Interviewer: How does a nanobody grip a site where greasy strand residues and exposed backbone lie beside loops full of charge? That is the problem posed by UPF0738 protein ABC2521, from Bacillaceae.

The target sequence is: MKQYKVSAIEVDEEASTVELEEEIDAQLAARLKPGKRVLVDSDQYAFIYILEDEEAFYAIRFEKNVWPALNEAHKLKTSYYVKLNEHTRLALVDMEEELVFLLENIRGNGNYGEAFEQAVNDAF

The starting nanobody is: EVQLVESGGGLVQPGRSLTLSCAASGFNKSENIMGWYRQAPGKQRELVAAIFHDKTKYADSVKGRFTISRDNAKNSIYLQMNSLRPEDTALYYCAAELAMTMREYWGQGTQVTVSS

In silico complex, binder last:
Amino acid sequence: MKQYKVSAIEVDEEASTVELEEEIDAQLAARLKPGKRVLVDSDQYAFIYILEDEEAFYAIRFEKNVWPALNEAHKLKTSYYVKLNEHTRLALVDMEEELVFLLENIRGNGNYGEAFEQAVNDAF
Amino acid sequence: EVQLVESGGGLVQPGRSLTLSCAASGFNKSENIMGWYRQAPGKQRELVAAIFHDKTKYADSVKGRFTISRDNAKNSIYLQMNSLRPEDTALYYCAAELAMTMREYWGQGTQVTVSS
């Protein structure tokens, strides 16, 4: 699955803007829709928001380096938008709801591993 | 240990059908992204079809001809390939990305050859 790393999150009182390390080309950006699911990469310490088009699934990776900003957005319960390129933004529908569920589910869950659980507890 | 084992490849004439199977072990399939990829000689590996929960995706070149499906009771995914063409000739791989780790697992591949 193609994955796009988050470089920064600009947190505002009501909305957070997610910036990517690489721009997504205009053709793909126009086709992308929110997948409304967040997965976990417990090996590399990331939360993964799913995007999709007609042909594939894609991922937005929130690695540990952006977790402080992600926690700020989480505490403020902002909406989330990803800047796909200079001209296109996409709402990350259900991002906060999915993150709340995962943070609760990770606590005390051995399937994620102790190191990952501790890292999440330290950051959130 | 996660393992993916493909079967069902072979030599067939154009216009015929094949069903590929992928038996999986070592994880729960309902939370994972799974798919079929193919690689023809001298080409890059390409996604053919993917399944995640109730959502399916297809490469434009196979839409309307190929169908991915899942049987959770058998821990298996399938690729029904109809109206096969010579350009479908490739080594077909089953792949999975696990929901809790995002680790990628690949089968050994099964050869599909479409020739007169």

Designer: It has to cover nonpolar surface while leaving polar groups a partner or access to water. Everything said here about structures and binding comes from computed predictions, not measurements. Numbering runs sequentially along each chain, with no antibody scheme.

Interviewer: The first trial is F52L, in CDR2. The binder's F52 rests against the target's R37, L39 and F57. What happens with leucine?

Designer: Predicted binding is far weaker, and the model cannot place the binder reliably. Leucine probably lacks the reach to cover the patch that the ring spans.

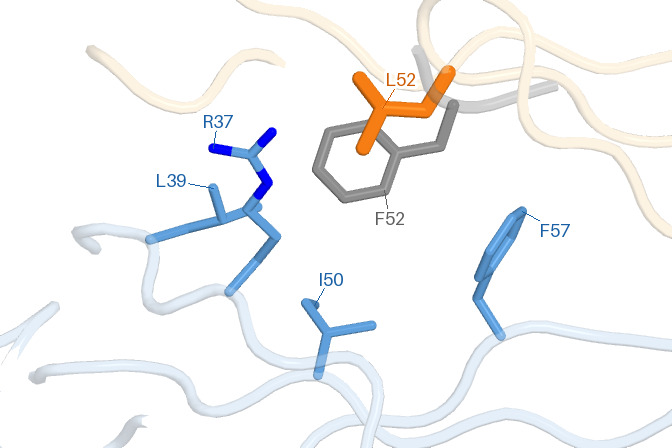
F52L laid onto the earlier pose, with the old side chain gray, the new one orange, and target residues R37, L39, I50 and F57 blue. These views use one predicted model apiece and draw its polar contacts as dashes; only those that persist from model to model count as bonds in the text.

Interviewer: What about I33M, in CDR1, where isoleucine touches the target's M1?

Designer: That variant is much less likely to bind, by the model, and has no dependable pose. Both residues are nonpolar, so isoleucine's stiffer, branched shape may be what matters.

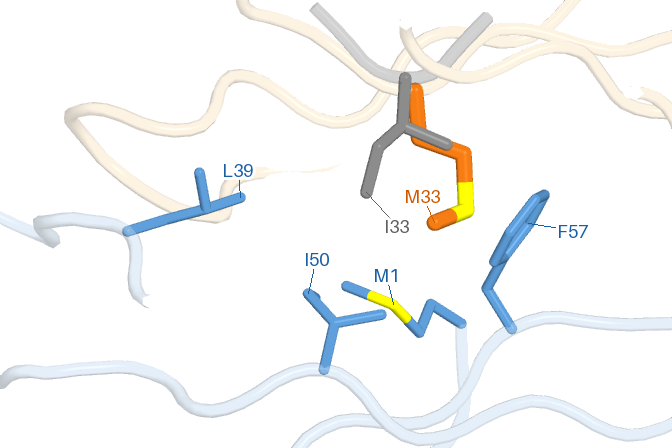
I33M with target residues M1, L39, I50 and F57.

Interviewer: Next is K55I. This CDR2 lysine hydrogen-bonds to the backbone of target G35, lies against target E52 and F57, and forms a salt bridge with that glutamate.

Designer: Predicted binding weakens sharply, with no clear arrangement of the complex. Isoleucine can supply neither the salt bridge nor the hydrogen bond, which plausibly explains the loss.

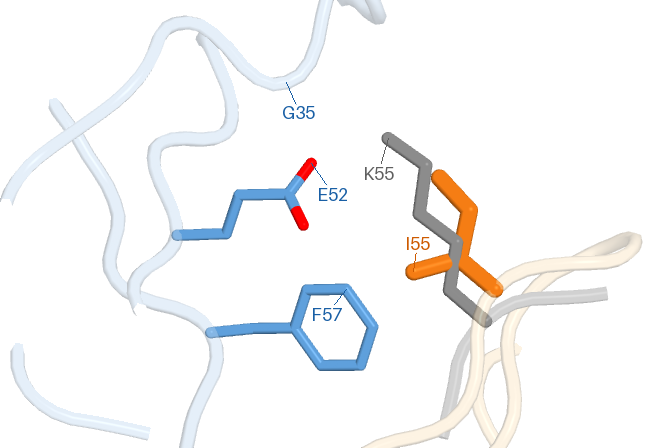
K55I with target residues G35, E52 and F57.

Interviewer: And R103N? In CDR3, the arginine leans on the target's D43 and pairs with its charge.

Designer: By the model, binding becomes far less likely, and the pose is uncertain. Asparagine is short and neutral, so it presumably leaves that acidic loop residue without a partner.

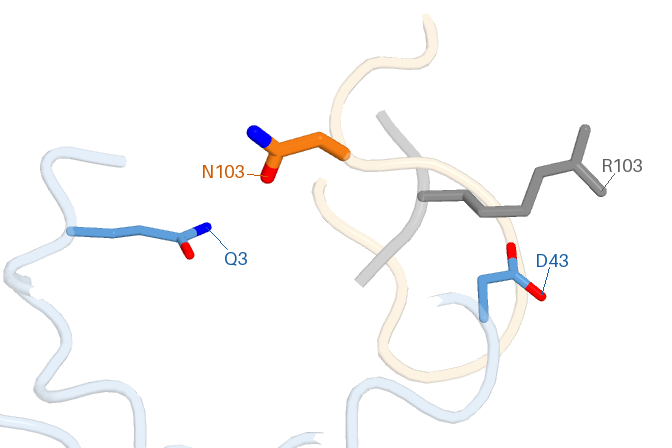
R103N laid onto the earlier pose, with target residues Q3 and D43.

Interviewer: Then comes M100L. The binder's M100 hydrogen-bonds through its backbone to target S42, and sits against N111 and Y112 on a target helix.

Designer: The result is much weaker predicted binding, with no trustworthy pose. Leucine offers the same backbone, so I suspect its forked end fits poorly beside the helix.

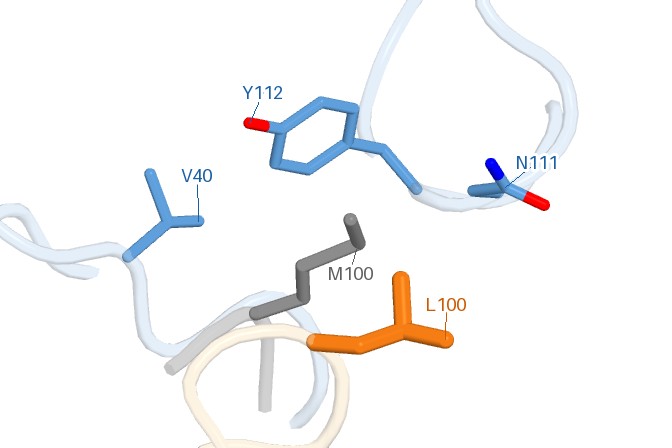
M100L laid onto the earlier pose, with target residues V40, N111 and Y112.

Interviewer: How does A59N+M100W fare? It changes that same methionine and a CDR2 alanine that only grazes the target's E55.

Designer: The pair is far less likely to bind, by the model, which finds no convincing placement. Tryptophan may be too bulky here, but its effect cannot be separated from that of A59N.

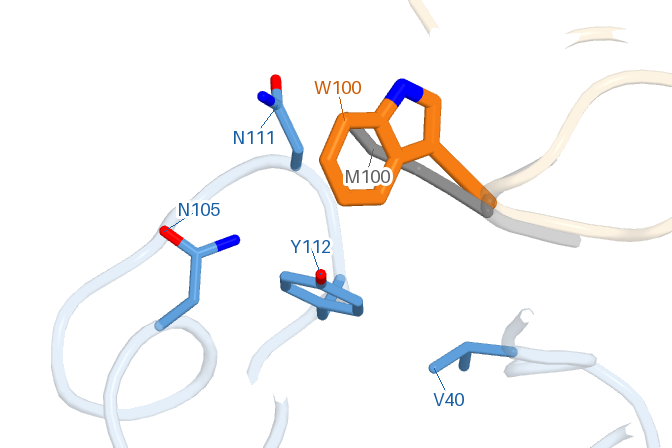
M100W with target residues V40, N105, N111 and Y112.

Interviewer: What about A99F? The backbone of this CDR3 alanine hydrogen-bonds to the backbone of V40, in a target strand.

Designer: Predicted binding is much weaker, and the pose is unresolved. Backbone pairing needs a close approach, which a large ring could obstruct. The starting sequence is still the working design.

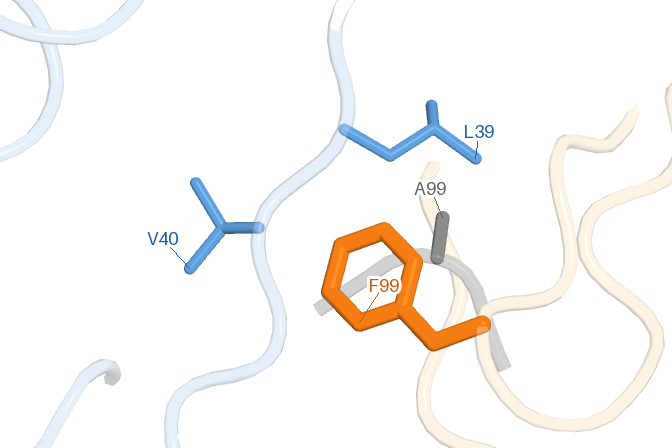
A99F with target residues L39 and V40.

Interviewer: The next mutation is E97I, also in CDR3, where glutamate lies against the target's M1.

Designer: Predicted binding is far stronger, and this becomes the working design. I97 keeps the contact with target M1, and the binder's A99 now rests on target L39. A nonpolar side chain probably suits methionine better than a carboxylate, which is costly to remove from water.

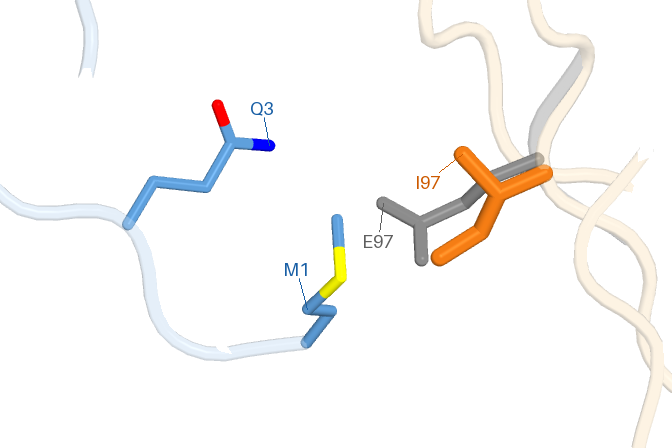
E97I with target residues M1 and Q3.

Interviewer: On that background, what does K57G+T101W do? The binder's K57 lies along target E52, E54, E55, A56 and F57, with a salt bridge to E52 and a hydrogen bond to the backbone of target D53. The binder's T101 pairs backbones with target V40.

Designer: It makes binding far less likely, by the model, and leaves no reliable pose. Glycine removes a side chain that seems well matched to the acidic loop, while tryptophan might disturb the strand pairing. Either or both could be responsible.

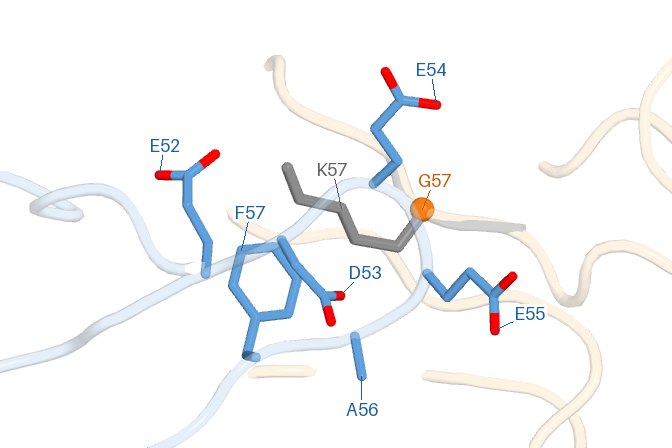
K57G laid onto the earlier pose, with target residues E52, D53, E54, E55, A56 and F57.

Interviewer: Take F52M+H53Q. The binder's F52 covers target R37, L39 and F57, while its neighbor H53 just brushes that arginine.

Designer: Predicted binding is about the same, so the working design stays. M52 touches target R37, I50 and F57, and Q53 still hardly reaches the arginine. The binder's E31 gains a salt bridge with R37, while its A99 loses contact with target L39. Methionine's length may let it replace the ring where leucine cannot, though E97I and H53Q cloud that comparison.

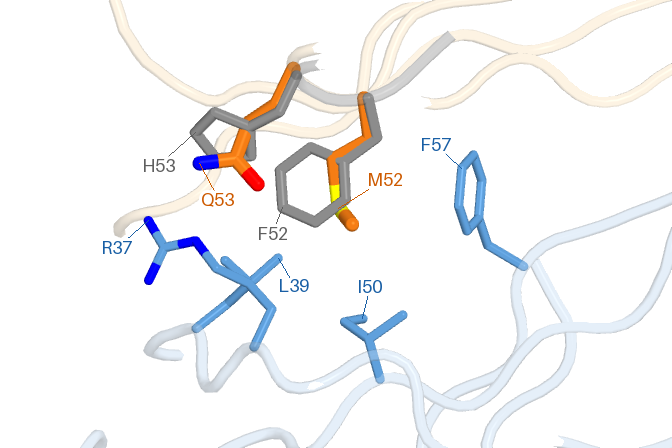
F52M+H53Q with target residues R37, L39, I50 and F57.

Interviewer: What about M100E, at the methionine that bonds to target S42 and rests on target N111 and Y112?

Designer: Predicted binding is far weaker. The pose shifts, leaving E100 in only glancing contact with target E54. The binder's I33 now meets target F57, but its L47 leaves target A56, and its K55 loses target G35 and F57. A negative charge is probably unwelcome in methionine's old place, with target D41 and D43 nearby.

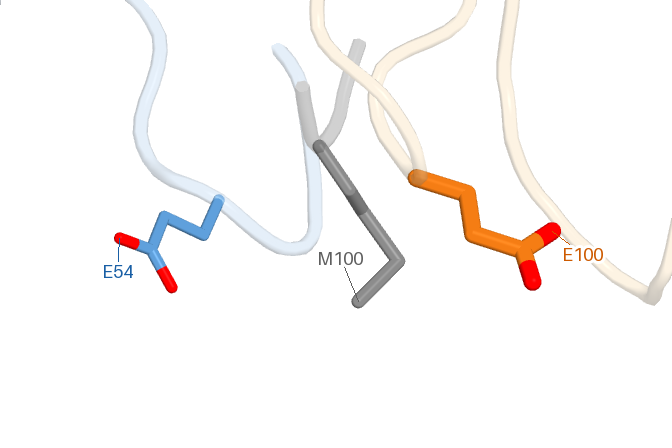
M100E with target residue E54, the old binder laid onto the new pose.

Interviewer: Next is I51T+H53N, in CDR2. I51 makes only marginal contact with target F57, as H53 does with target R37.

Designer: This variant is about as likely to bind, by the model, and is not kept. T51 remains marginal. N53 touches and hydrogen-bonds to target R37, but the binder's K55 loses its bond to target G35, so gain and loss may cancel.

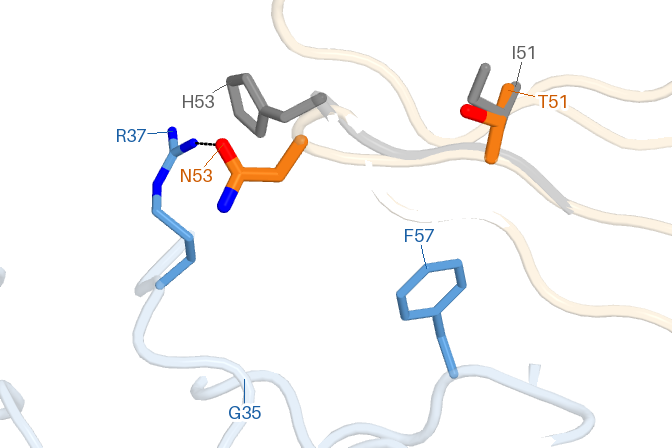
I51T+H53N with target residues G35, R37 and F57.

Interviewer: And I33M+K55F? That changes the isoleucine beside target M1 and the lysine that engages target G35, E52 and F57.

Designer: Together they weaken predicted binding greatly. The nanobody adopts a different pose, with M33 on target I50 and F57, and F55 among target M1, L39, D41 and I48. New nonpolar contacts need not mean a better interface. Losing the lysine's polar bonds may contribute, but I33M alone is also harmful in the starting design.

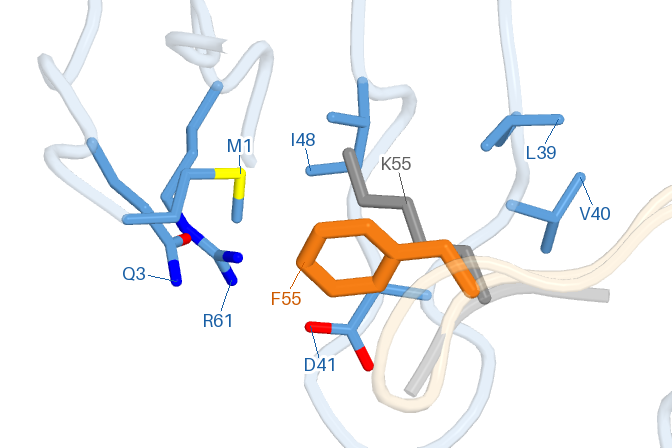
K55F with target residues including M1, L39, D41 and I48, the old binder laid onto the new pose.

Interviewer: What does H53E do, at the histidine that skims the target's R37?

Designer: Predicted binding is stronger, and H53E joins E97I in the working design. E53 lies against R37 and forms a salt bridge with it, while the binder's Y58 gains a backbone hydrogen bond with target E54. Charge pairing is the likely reason, consistent with the lack of gain in the paired trials containing neutral glutamine or asparagine here.

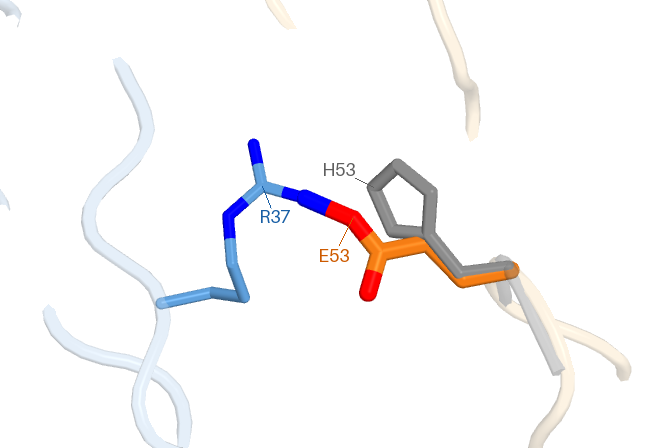
H53E with target residue R37.

Interviewer: Then N28L, in CDR1, where asparagine has no lasting contact with the target.

Designer: Predicted binding is essentially unchanged, and the mutation is left behind. L28 makes no consistent contact either. Elsewhere, the binder's F52 picks up target I50, and its Y58 loses the bond to target E54. Position 28 probably lies too far from the interface to matter much.

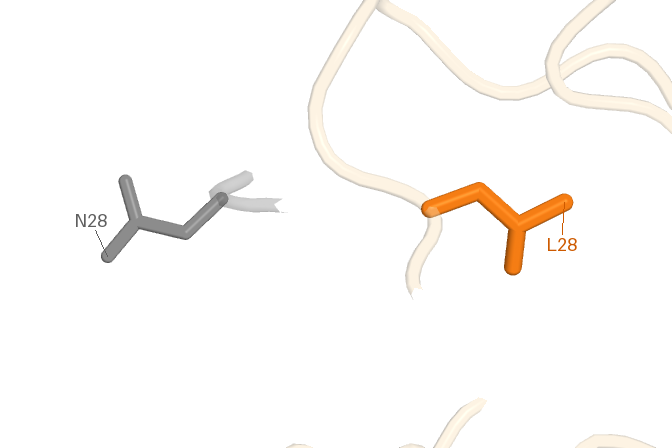
N28L, the old binder laid onto the new pose, with no target residue close enough to draw.

Interviewer: What about K29V+M100I? The binder's K29 has no regular partner on the target, and M100 holds target S42 by its backbone while touching target N111 and Y112.

Designer: The pair is more likely to bind, by the model, and both mutations are carried forward. V29 has no regular partner either, I100 keeps methionine's contacts, and the binder's M102 loses contact with target L39. These contacts do not explain the gain. Isoleucine's branching near the backbone might suit strand-like pairing better than leucine, tryptophan or glutamate does, but neither mutation appears alone, so neither can take the credit.

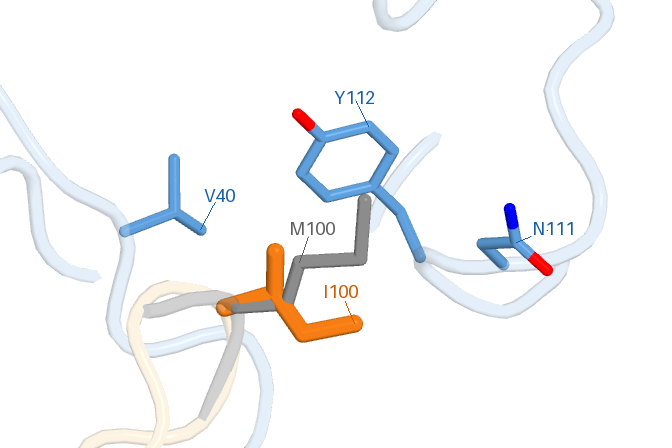
M100I with target residues V40, N111 and Y112.

Interviewer: Which design ranks highest overall?

Designer: The one carrying K29V+H53E+E97I+M100I. Its predicted binding is far stronger than the start's, and its interface is modelled with confidence.

Its sequence is: EVQLVESGGGLVQPGRSLTLSCAASGFNVSENIMGWYRQAPGKQRELVAAIFEDKTKYADSVKGRFTISRDNAKNSIYLQMNSLRPEDTALYYCAAILAITMREYWGQGTQVTVSS

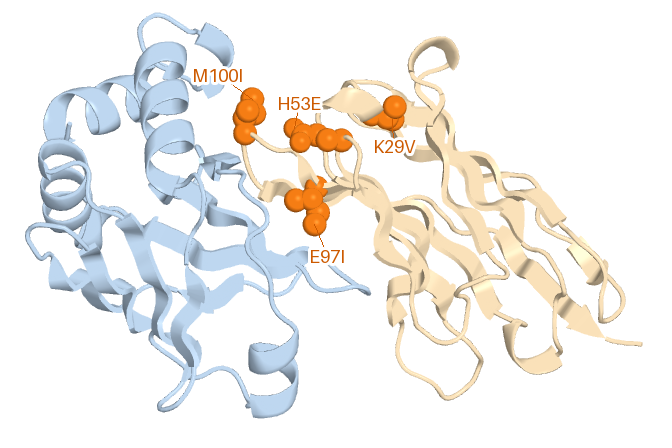
The whole final complex, with the target pale blue, the binder pale orange, and side chains that differ from the start as orange spheres.

Interviewer: So what does this target want from a binder?

Designer: The predictions favor a CDR3 whose backbone, at positions 99 to 101, pairs with target V40 and S42. Around that pairing, they favor a small alanine at 99, isoleucine or methionine at 100 against the target helix, and isoleucines at 33 and 97 against target M1. Binder position 52 appears to need a nonpolar side chain long enough to span target R37 and F57, meaning phenylalanine or perhaps methionine.

At the target's loops, the predictions favor opposite charges: binder K55 and K57 for target E52, binder R103 for target D43, and binder E53 for target R37. They argue against removing those positive charges, placing glutamate at 97 or 100, or crowding positions 99 to 101 with aromatic rings, although the evidence for K57 and the tryptophans comes from paired mutations. Even the mild-looking F52L, I33M and M100L greatly weaken the start's predicted binding, so the nonpolar contacts seem to depend on shape as well as greasiness.